# Antibody substitutions against uracil-DNA glycosylase inhibitor

The target was the uracil-DNA glycosylase inhibitor from Caudoviricetes.

Target sequence: MTNLSDIIEKETGKQLVIQESILMLPEEVEEVIGNKPESDILVHTAYDESTDENVMLLTSDAPEYKPWALVIQDSNGENKIKML

Starting antibody Fv, numbered sequentially along each chain: VH: EVQLLESGGGLVQPGGSLRLSCAASGFTFSDYAMSWVRQAPGKGLEWVSSILGGGRTTYYADSVKGRFTISRDNSKNTLYLQMNSLRAEDTAVYYCARDTDKNNFYPGPLGVWGQGTTVTVSS VL: QAVLTQPASLSASPGASASLTCTLRSGISVGSPRIYWYQQKPGSPPQYLLRYSPASEKQQGSGVPSRFSGSKDASANAGILLISGLQSEDEADYYCMITSLSEIVFGGGTKLTVL

Predicted starting complex, target first:
């Protein structure tokens, strides 16, 4: 938890607060990302009001929280996906 | 032109089942998440369920979880809602709606709506 | 406590402005989610109007008049739908909505009467 906002800032330059996290199955993540993770994924979401973008950091489950992907949804609802 | 047409509503006894359909046209169906929203007579809007474009990821309101199943057949451009163990409080107009956004992780804003189909659960 | 709270009714005169509020539950900051607005006229399905975002200029749904706009009131923890130059066809029910990772939540709706 304490490092997740730092990871977002490192990858994007955005200083954001994580607002919620949800655990997703590998098959569910694959439907959105196009790549299938090896294990369940935590999707941590934050909102950048200044750009009107949703930022989603995808990590492995506890205890490691290993960064796996970053998704930025722009104001038009389009996703830009970066594998980490 | 984007169009959504619901069907399958009707009168059913408590404990019964119904299957709703929503025929979609005018867009690439598999690119969009779809949702069901209901409205009881004289009441507000209540989200029921959503399904992502590929049909694998689904979300349900707590009030219907375990009783309703959302699905889609992308080859037929059709969204479904299987409703089991129906209760009087499920009486509503059921709307089909399409998200404005493509390929989201979560249910998104509902940009296009159908005209609705009426479900009445009465003994 | 309801996640989104809207007053049940509001009346205003033709040509005036109406300010419809959508108050978020304590613990949810109005700056956190996008807030979406829907209009529903009697006998019709809901129609997407707009979403509020201070950063984005094009937030209107297709065909929605420019007299509809959104804002927020951080001190009241509320989103606001502003309708200026009210016309008789603006008489309708108005719903706010937010999304999260697992659900969509609507407010209870406000019935706007144009007298």
């Amino acid at each position: 938890m304490t490092n997740l906002s730092d990871i977002i800032e490192k990858e994007t330059g955005k200083q954001l607060v994580i607002q919620e996290s949800i655990l997703m199955l590998p098959e569910e993540v694959e439907e959105v990302i196009g790549n299938k993770p090896e294990s369940d994924i935590l999707v941590h979401t934050a909102y950048d009001e200044s750009t009107d973008e949703n930022v989603m950091l995808l990590t492995s489950d506890a205890p490691e929280y290993k960064p796996w992907a970053l998704v930025i949804q722009d104001s038009n609802g389009e996703n830009k996906i970066k594998m980490l | 032109e984007v169009q959504l047409l619901e069907s399958g509503g009707g009168l059913v006894q408590p404990g019964g089942s119904l299957r709703l359909s929503c025929a979609a046209s005018g867009f690439t169906f598999s690119d969009y998440a779809m949702s069901w929203v209901r409205q009881a007579p004289g009441k507000g809007l209540e989200w029921v369920s959503s399904i992502l474009g590929g049909g694998r990821t689904t979300y349900y309101a707590d009030s219907v979880k375990g009783r309703f199943t959302i699905s889609r057949d992308n080859s037929k451009n059709t969204l479904y809602l299987q409703m089991n163990s129906l209760r009087a409080e499920d009486t509503a107009v059921y709307y089909c709606a399409r998200d404005t956004d493509k390929n989201n992780f979560y249910p998104g804003p509902l940009g296009v709506w159908g005209q609705g189909t009426t479900v009445t659960v009465s003994s | 406590q309801a996640v989104l709270t809207q007053p049940a009714s509001l009346s205003a005169s033709p040509g005036a402005s109406a300010s419809l509020t959508c108050t978020l539950r304590s613990g949810i900051s109005v700056g956190s989610p996008r807030i979406y607005w829907y209009q529903q006229k009697p006998g019709s399905p809901p129609q997407y109007l707009l979403r509020y975002s201070p950063a984005s200029e094009k937030q209107q749904g297709s065909g929605v008049p420019s007299r509809f706009s959104g804002s927020k009131d951080a001190s009241a923890n509320a989103g606001i739908l502003l309708i200026s130059g009210l016309q008789s066809e603006d008489e309708a029910d108005y719903y706010c909505m937010i999304t999260s990772l697992s659900e969509i939540v609507f407010g209870g709706g406000t019935k706007l009467t144009v007298l």

Every structure and binding outcome here came from prediction, and none was measured.

## CDR-H3 and CDR-L1

The first design made the substitution H:D101->E in CDR-H3 (H: and L: mark the antibody's heavy and light chains; target residues have no prefix). The aspartate had rested against G77. On the target, this was predicted to be a wash, so the starting antibody remained the reference, the best design so far. The glutamate only grazed N76, suggesting that its extra reach found nothing useful.

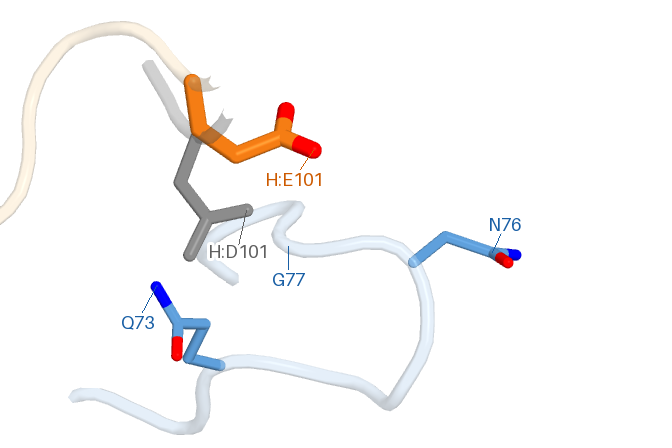
H:D101->E, with the old side chain in gray, the new one in orange, and target Q73, N76 and G77 in blue. These views use one predicted model apiece and draw its polar contacts as dashes; a bond that most other predictions lack is treated as absent in the text.

Next, L:R34->N in CDR-L1 was paired with L:S56->N in CDR-L2. The arginine had lain against Y47, formed a salt bridge with D52, and hydrogen-bonded to Q73 and the backbones of D52 and D74; the serine had only brushed S75. The prediction marked the pair as strongly affinity-reducing. No reliable bound structure emerged. Asparagine lacks arginine's charge and reach, which was a plausible cause, although the substitutions were not separated.

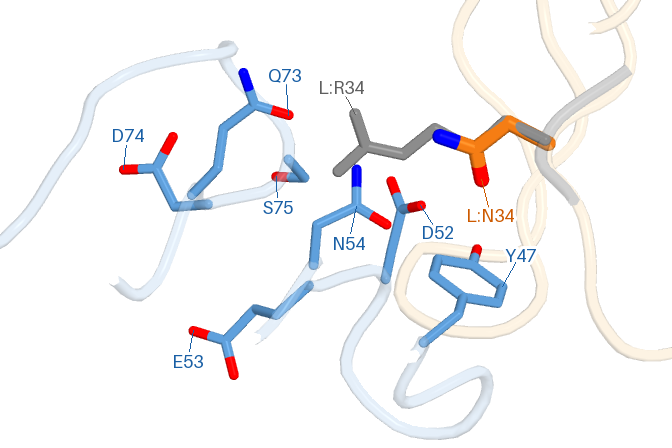
L:R34->N laid onto the earlier design's pose, near target Y47, D52, Q73 and D74.

H:F105->K replaced a CDR-H3 ring that had nestled among M24, M56 and L58 on the target's strands and V32 and I33 on its helix. The computed binding call was a loss. The antibody adopted a different pose, with the lysine against N54. Burying a charge among greasy side chains is costly, so lysine probably could not take over the ring's place.

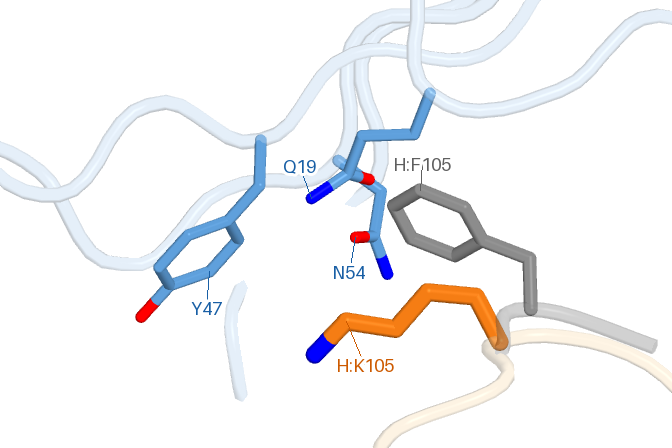
H:F105->K, with the old binder laid onto the new pose, near target Q19, Y47 and N54.

H:D101->T returned to the aspartate beside G77. Modelled on the target, it was a probable wash. Threonine kept the contact with G77, which suggested that this position did not need a negative charge.

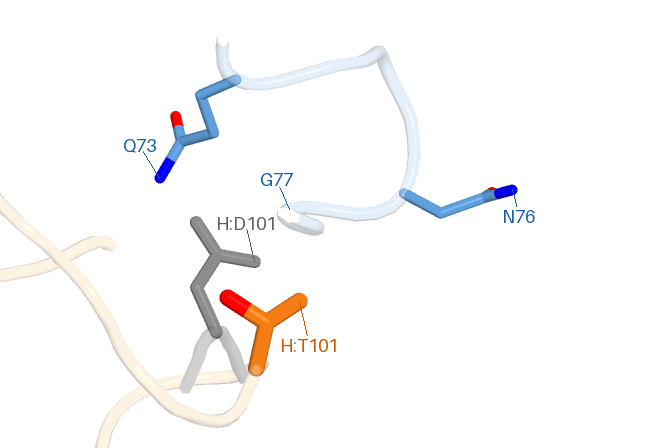
H:D101->T beside target Q73, N76 and G77.

Another design combined H:N104->Q, H:F105->L and L:R34->T. The asparagine had hydrogen-bonded to Q73, the phenylalanine had filled the hydrophobic patch around M24 and M56, and the arginine had engaged Y47, D52 and their neighbors. The set was annotated as sharply reducing predicted affinity. With no trustworthy pose, there were no new contacts to read. Shrinking the hydrophobic side chain while removing the salt bridge may have loosened separate anchors at once, but no single substitution could be blamed.

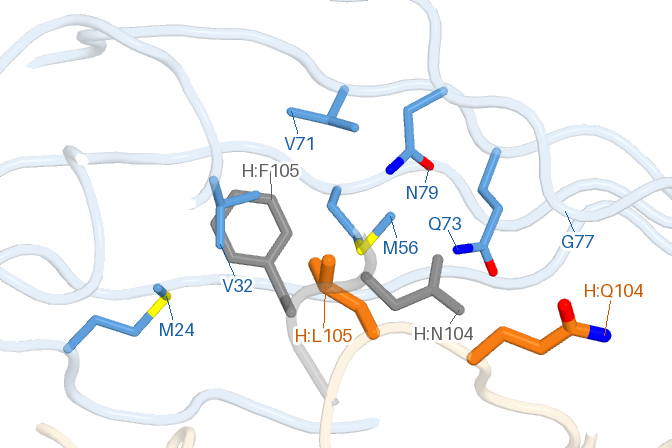
H:F105->L and H:N104->Q among target M24, V32, M56 and Q73.

## CDR-H2 and the target helix

H:L52->I, H:G53->M and H:R56->E went in together. The leucine had skimmed E31 and V32, the glycine had skimmed E31, and the arginine had leaned on E27 while its backbone hydrogen-bonded to E31. The binding call came out as a predicted loss. H:I52 and H:E56 both packed against E31, the backbone bond survived, and H:M53 made little contact. Placing a glutamate beside a helix bearing E27, E28 and E31 likely introduced repulsion, though the other substitutions could have contributed.

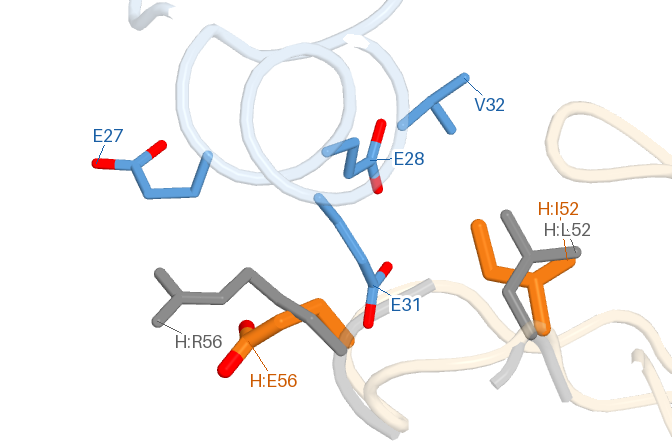
H:R56->E and H:L52->I facing target E27, E28, E31 and V32.

## The light-chain loops, CDR-H3 and the target strands

L:P33->Y changed a CDR-L1 proline that had no consistent contact with the target. The prediction was a probable improvement, and this design became the reference. The tyrosine touched Q19 and Y47 only lightly, so the contacts did not readily explain the gain. Removing proline's backbone constraint may have helped the loop settle.

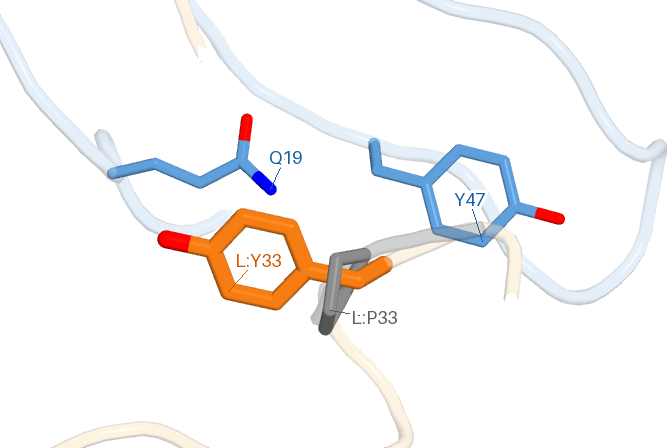
L:P33->Y near target Q19 and Y47.

On that background came L:R34->N, L:S53->Y and L:L101->F. The arginine had held its network around D52, and the CDR-L2 serine had also touched D52. The CDR-L3 leucine had lain across E20, I22, V43 and T45, with a backbone hydrogen bond to E20. The computed annotation was strongly affinity-reducing.

L:N34 still touched Y47 and hydrogen-bonded to Y47 and D52, but the salt bridge and the bonds to Q73 and D74 were gone. L:Y53 added contact with T51, and L:F101 with M24. The extra packing apparently could not make up for the arginine, or the larger rings carried a cost of their own.

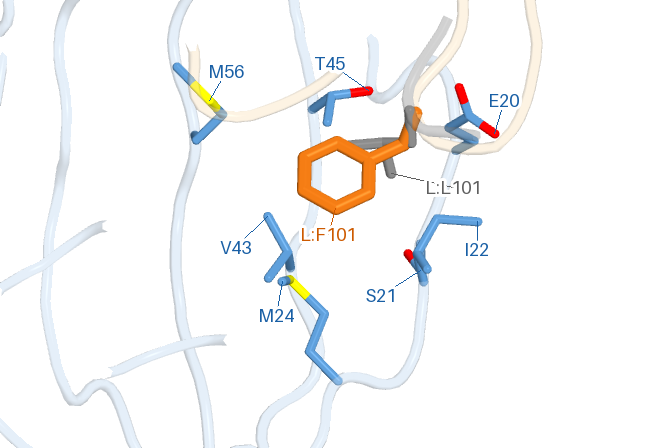
L:L101->F against target E20, I22, M24, V43 and T45.

H:Y106->F was then paired with L:S100->G. The CDR-H3 tyrosine had covered T45, N54 and M56, while the CDR-L3 serine had just reached E20. The call was no change in predicted binding, and neither was kept. Phenylalanine retained N54 and M56, and glycine stayed marginally in touch with E20. The ring therefore seemed to matter more than its hydroxyl in this background.

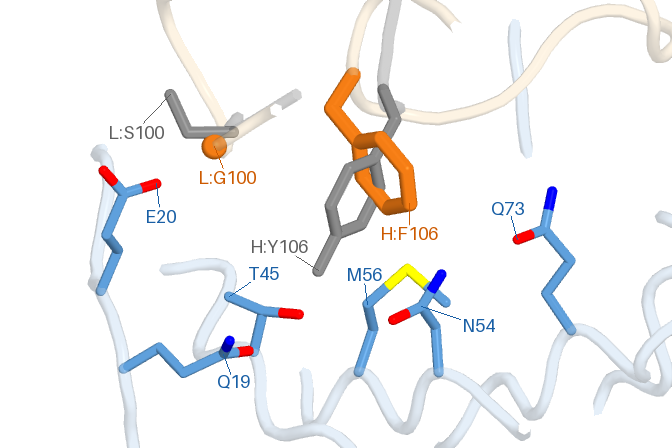
H:Y106->F and L:S100->G with target E20, T45, N54 and M56.

The following design combined H:D101->E with L:E103->Y in CDR-L3. The aspartate had made glancing contact with Q73, N76 and G77, and the light-chain glutamate had no stable partner on the target. The pair was modelled as a probable improvement, and both substitutions entered the reference.

L:Y103 packed against E20, while H:E101 stayed peripheral. Elsewhere, H:F105 picked up V71, H:R56 packed against E31 and L:Y33 settled onto Q19, although L:R34 lost its bonds to Q73 and D74 and L:L101 its packing with E20. Since H:D101->E alone had been neutral earlier, L:E103->Y was the likelier source of the gain, perhaps because it replaced a negative charge near E20 with a neutral packing surface.

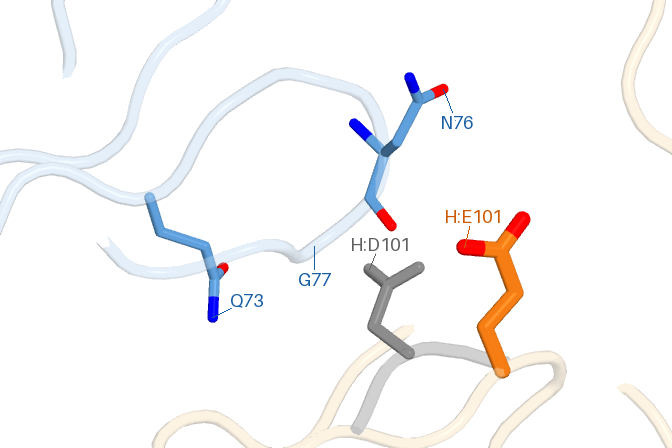
H:D101->E alongside target Q73, N76 and G77.

## The heavy-chain loops around Q73 and the helix

H:N103->K altered a CDR-H3 asparagine that had hydrogen-bonded to Q73. It was predicted to be affinity-neutral and was not carried forward. The lysine gave up that bond and merely brushed G77 and N79. Either the bond was worth little, or a positive charge near this acidic target offset its loss.

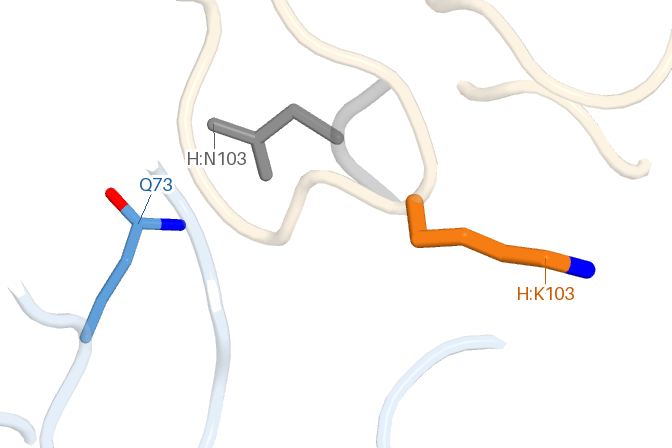
H:N103->K next to target Q73.

H:T57->V, H:N103->T and H:P109->G were tried as a group. The CDR-H2 threonine had touched E28 and hydrogen-bonded to E31 through both side chain and backbone. The asparagine had bonded to Q73, and the CDR-H3 proline had made no lasting contact. The computed binding call was a gain, and all three joined the reference.

H:V57 lay against M24 and E28, H:T103 grazed Q73 and G77, and H:G109 stayed out of steady contact. H:F105 gained packing with L58 and H:Y106 a backbone bond to Q73, while H:R56 lost a salt bridge to E30 and L:S100 lost its E20 packing and T45 bond. Valine may have suited the rim of the hydrophobic patch, and glycine may have let CDR-H3 relax, but their individual shares remained unknown.

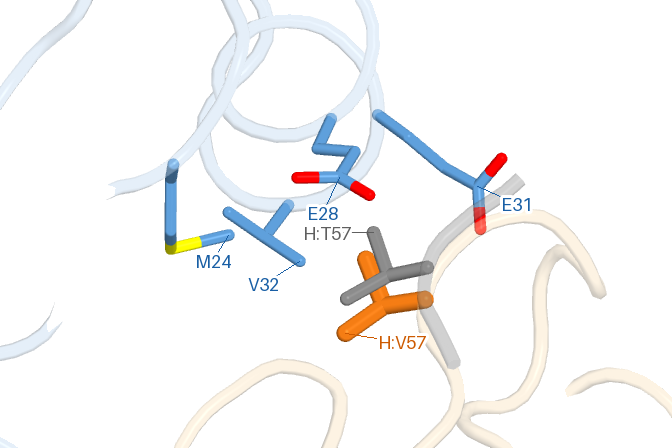
H:T57->V with target M24, E28, E31 and V32.

## The loops facing Q19, E20 and E31

L:Y33->F removed the hydroxyl from the tyrosine resting on Q19. On the target, the prediction was a probable wash, so tyrosine stayed. Phenylalanine made faint contact with Q19 and Y47, and L:A55 picked up D52. This fitted the idea that the earlier benefit came from adding a ring or losing proline, with little owed to the hydroxyl.

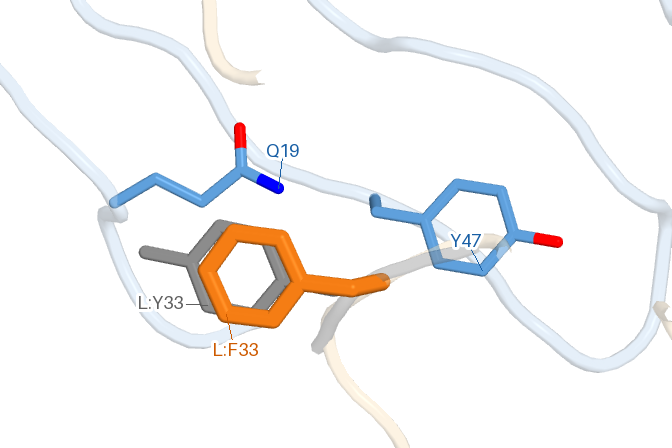
L:Y33->F beside target Q19 and Y47.

L:S100->G was tested alone, at a point when the serine hydrogen-bonded to E20. Its computed annotation was affinity-neutral, and the reference kept serine. Glycine scarcely reached E20, L:Y33 lost its packing with Q19, and L:A55 gained contact with D52. As in the earlier paired design, the serine side chain appeared dispensable.

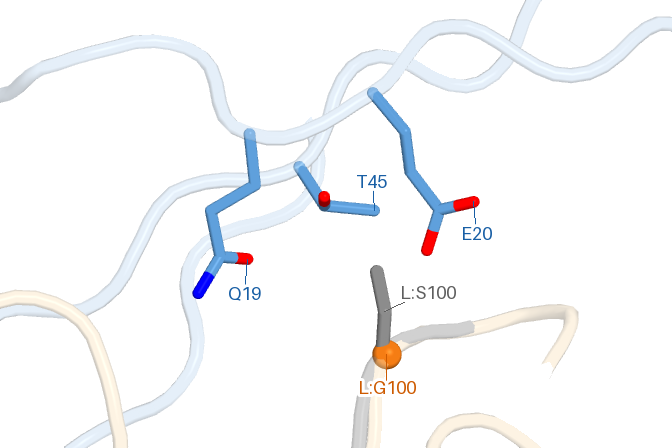
L:S100->G near target Q19, E20 and T45.

H:G55->A added a methyl group to a CDR-H2 glycine whose backbone had bonded to E31. The modelled binding call was no change, leaving glycine in place. Alanine only skimmed E31, and neighboring H:G54 also lost its backbone bond there. Those bonds may have contributed little, as often happens where water can supply a replacement.

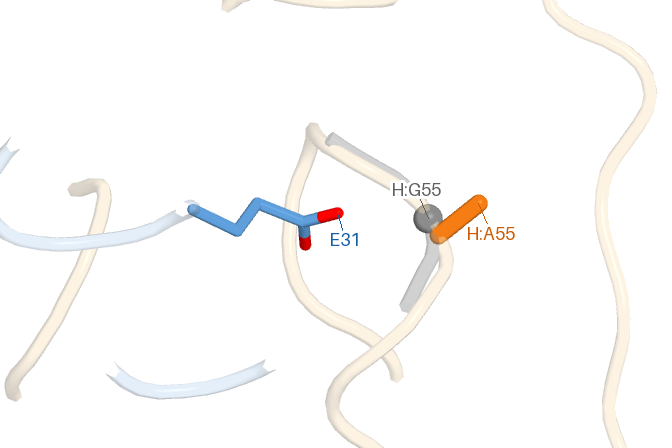
H:G55->A facing target E31.

L:S100->A and L:L101->T changed adjacent CDR-L3 residues. The serine had hydrogen-bonded to E20, and the leucine had covered I22, V43 and T45 while its backbone bonded to E20. The prediction for the pair was a probable impairment, so neither was kept.

L:A100 had no steady contact. L:T101 hydrogen-bonded to E20 and touched E20, I22 and T45, but no longer V43. In CDR-H3, H:Y106 lost its bonds to Q19 and Q73, while H:E101 and H:K102 gained contacts around Q73. Because glycine had been tolerated at L:100, the smaller, more polar residue at L:101 was the likelier cause, although alanine was never tested alone.

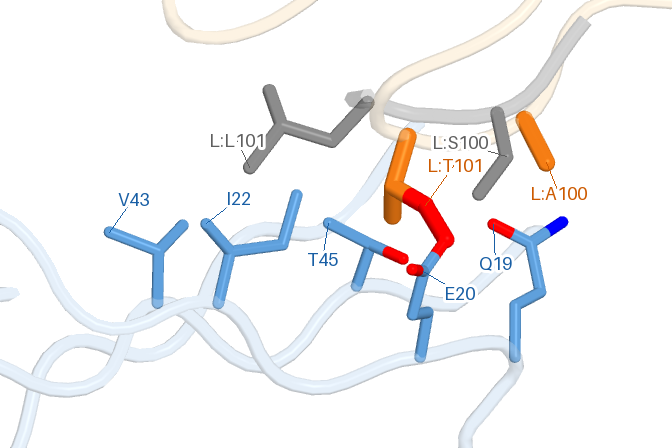
L:L101->T and L:S100->A with target E20, I22, V43 and T45.

## The whole interface

The best design overall carried H:T57->V, H:D101->E, H:N103->T, H:P109->G, L:P33->Y and L:E103->Y. It was predicted to bind far better than the starting antibody, and its interface was modelled with confidence.

Final sequence: VH: EVQLLESGGGLVQPGGSLRLSCAASGFTFSDYAMSWVRQAPGKGLEWVSSILGGGRVTYYADSVKGRFTISRDNSKNTLYLQMNSLRAEDTAVYYCARDTEKTNFYPGGLGVWGQGTTVTVSS VL: QAVLTQPASLSASPGASASLTCTLRSGISVGSYRIYWYQQKPGSPPQYLLRYSPASEKQQGSGVPSRFSGSKDASANAGILLISGLQSEDEADYYCMITSLSYIVFGGGTKLTVL

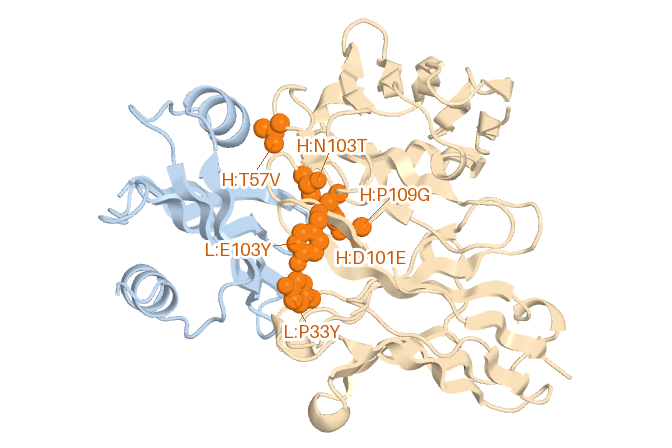
The final complex, with the target in pale blue, the binder in pale orange, and side chains that differ from the start as orange spheres.

The predictions favored hydrophobic side chains on the target's strands: phenylalanine at H:105 in the patch around M24, V32 and M56, leucine at L:101 over I22 and V43, and an aromatic ring at H:106 against N54 and M56. They also favored arginine at L:34, beside Y47 and D52. Every design lacking it fared far worse, though each carried other substitutions too. Framework residues L:R51 and L:K72 added modelled salt bridges to D52 and E49, but were never varied.

Around that core, the preferred designs had an aromatic residue at L:33 near Q19, tyrosine at L:103 against E20, and, as part of a group, valine at H:57 by M24. H:101, H:103, H:55 and L:100 tolerated changes. The predictions argued against putting a charge at H:105 and, less directly, against shortening L:R34, making L:101 small and polar, or placing acidic side chains opposite E20 and the glutamate-rich helix.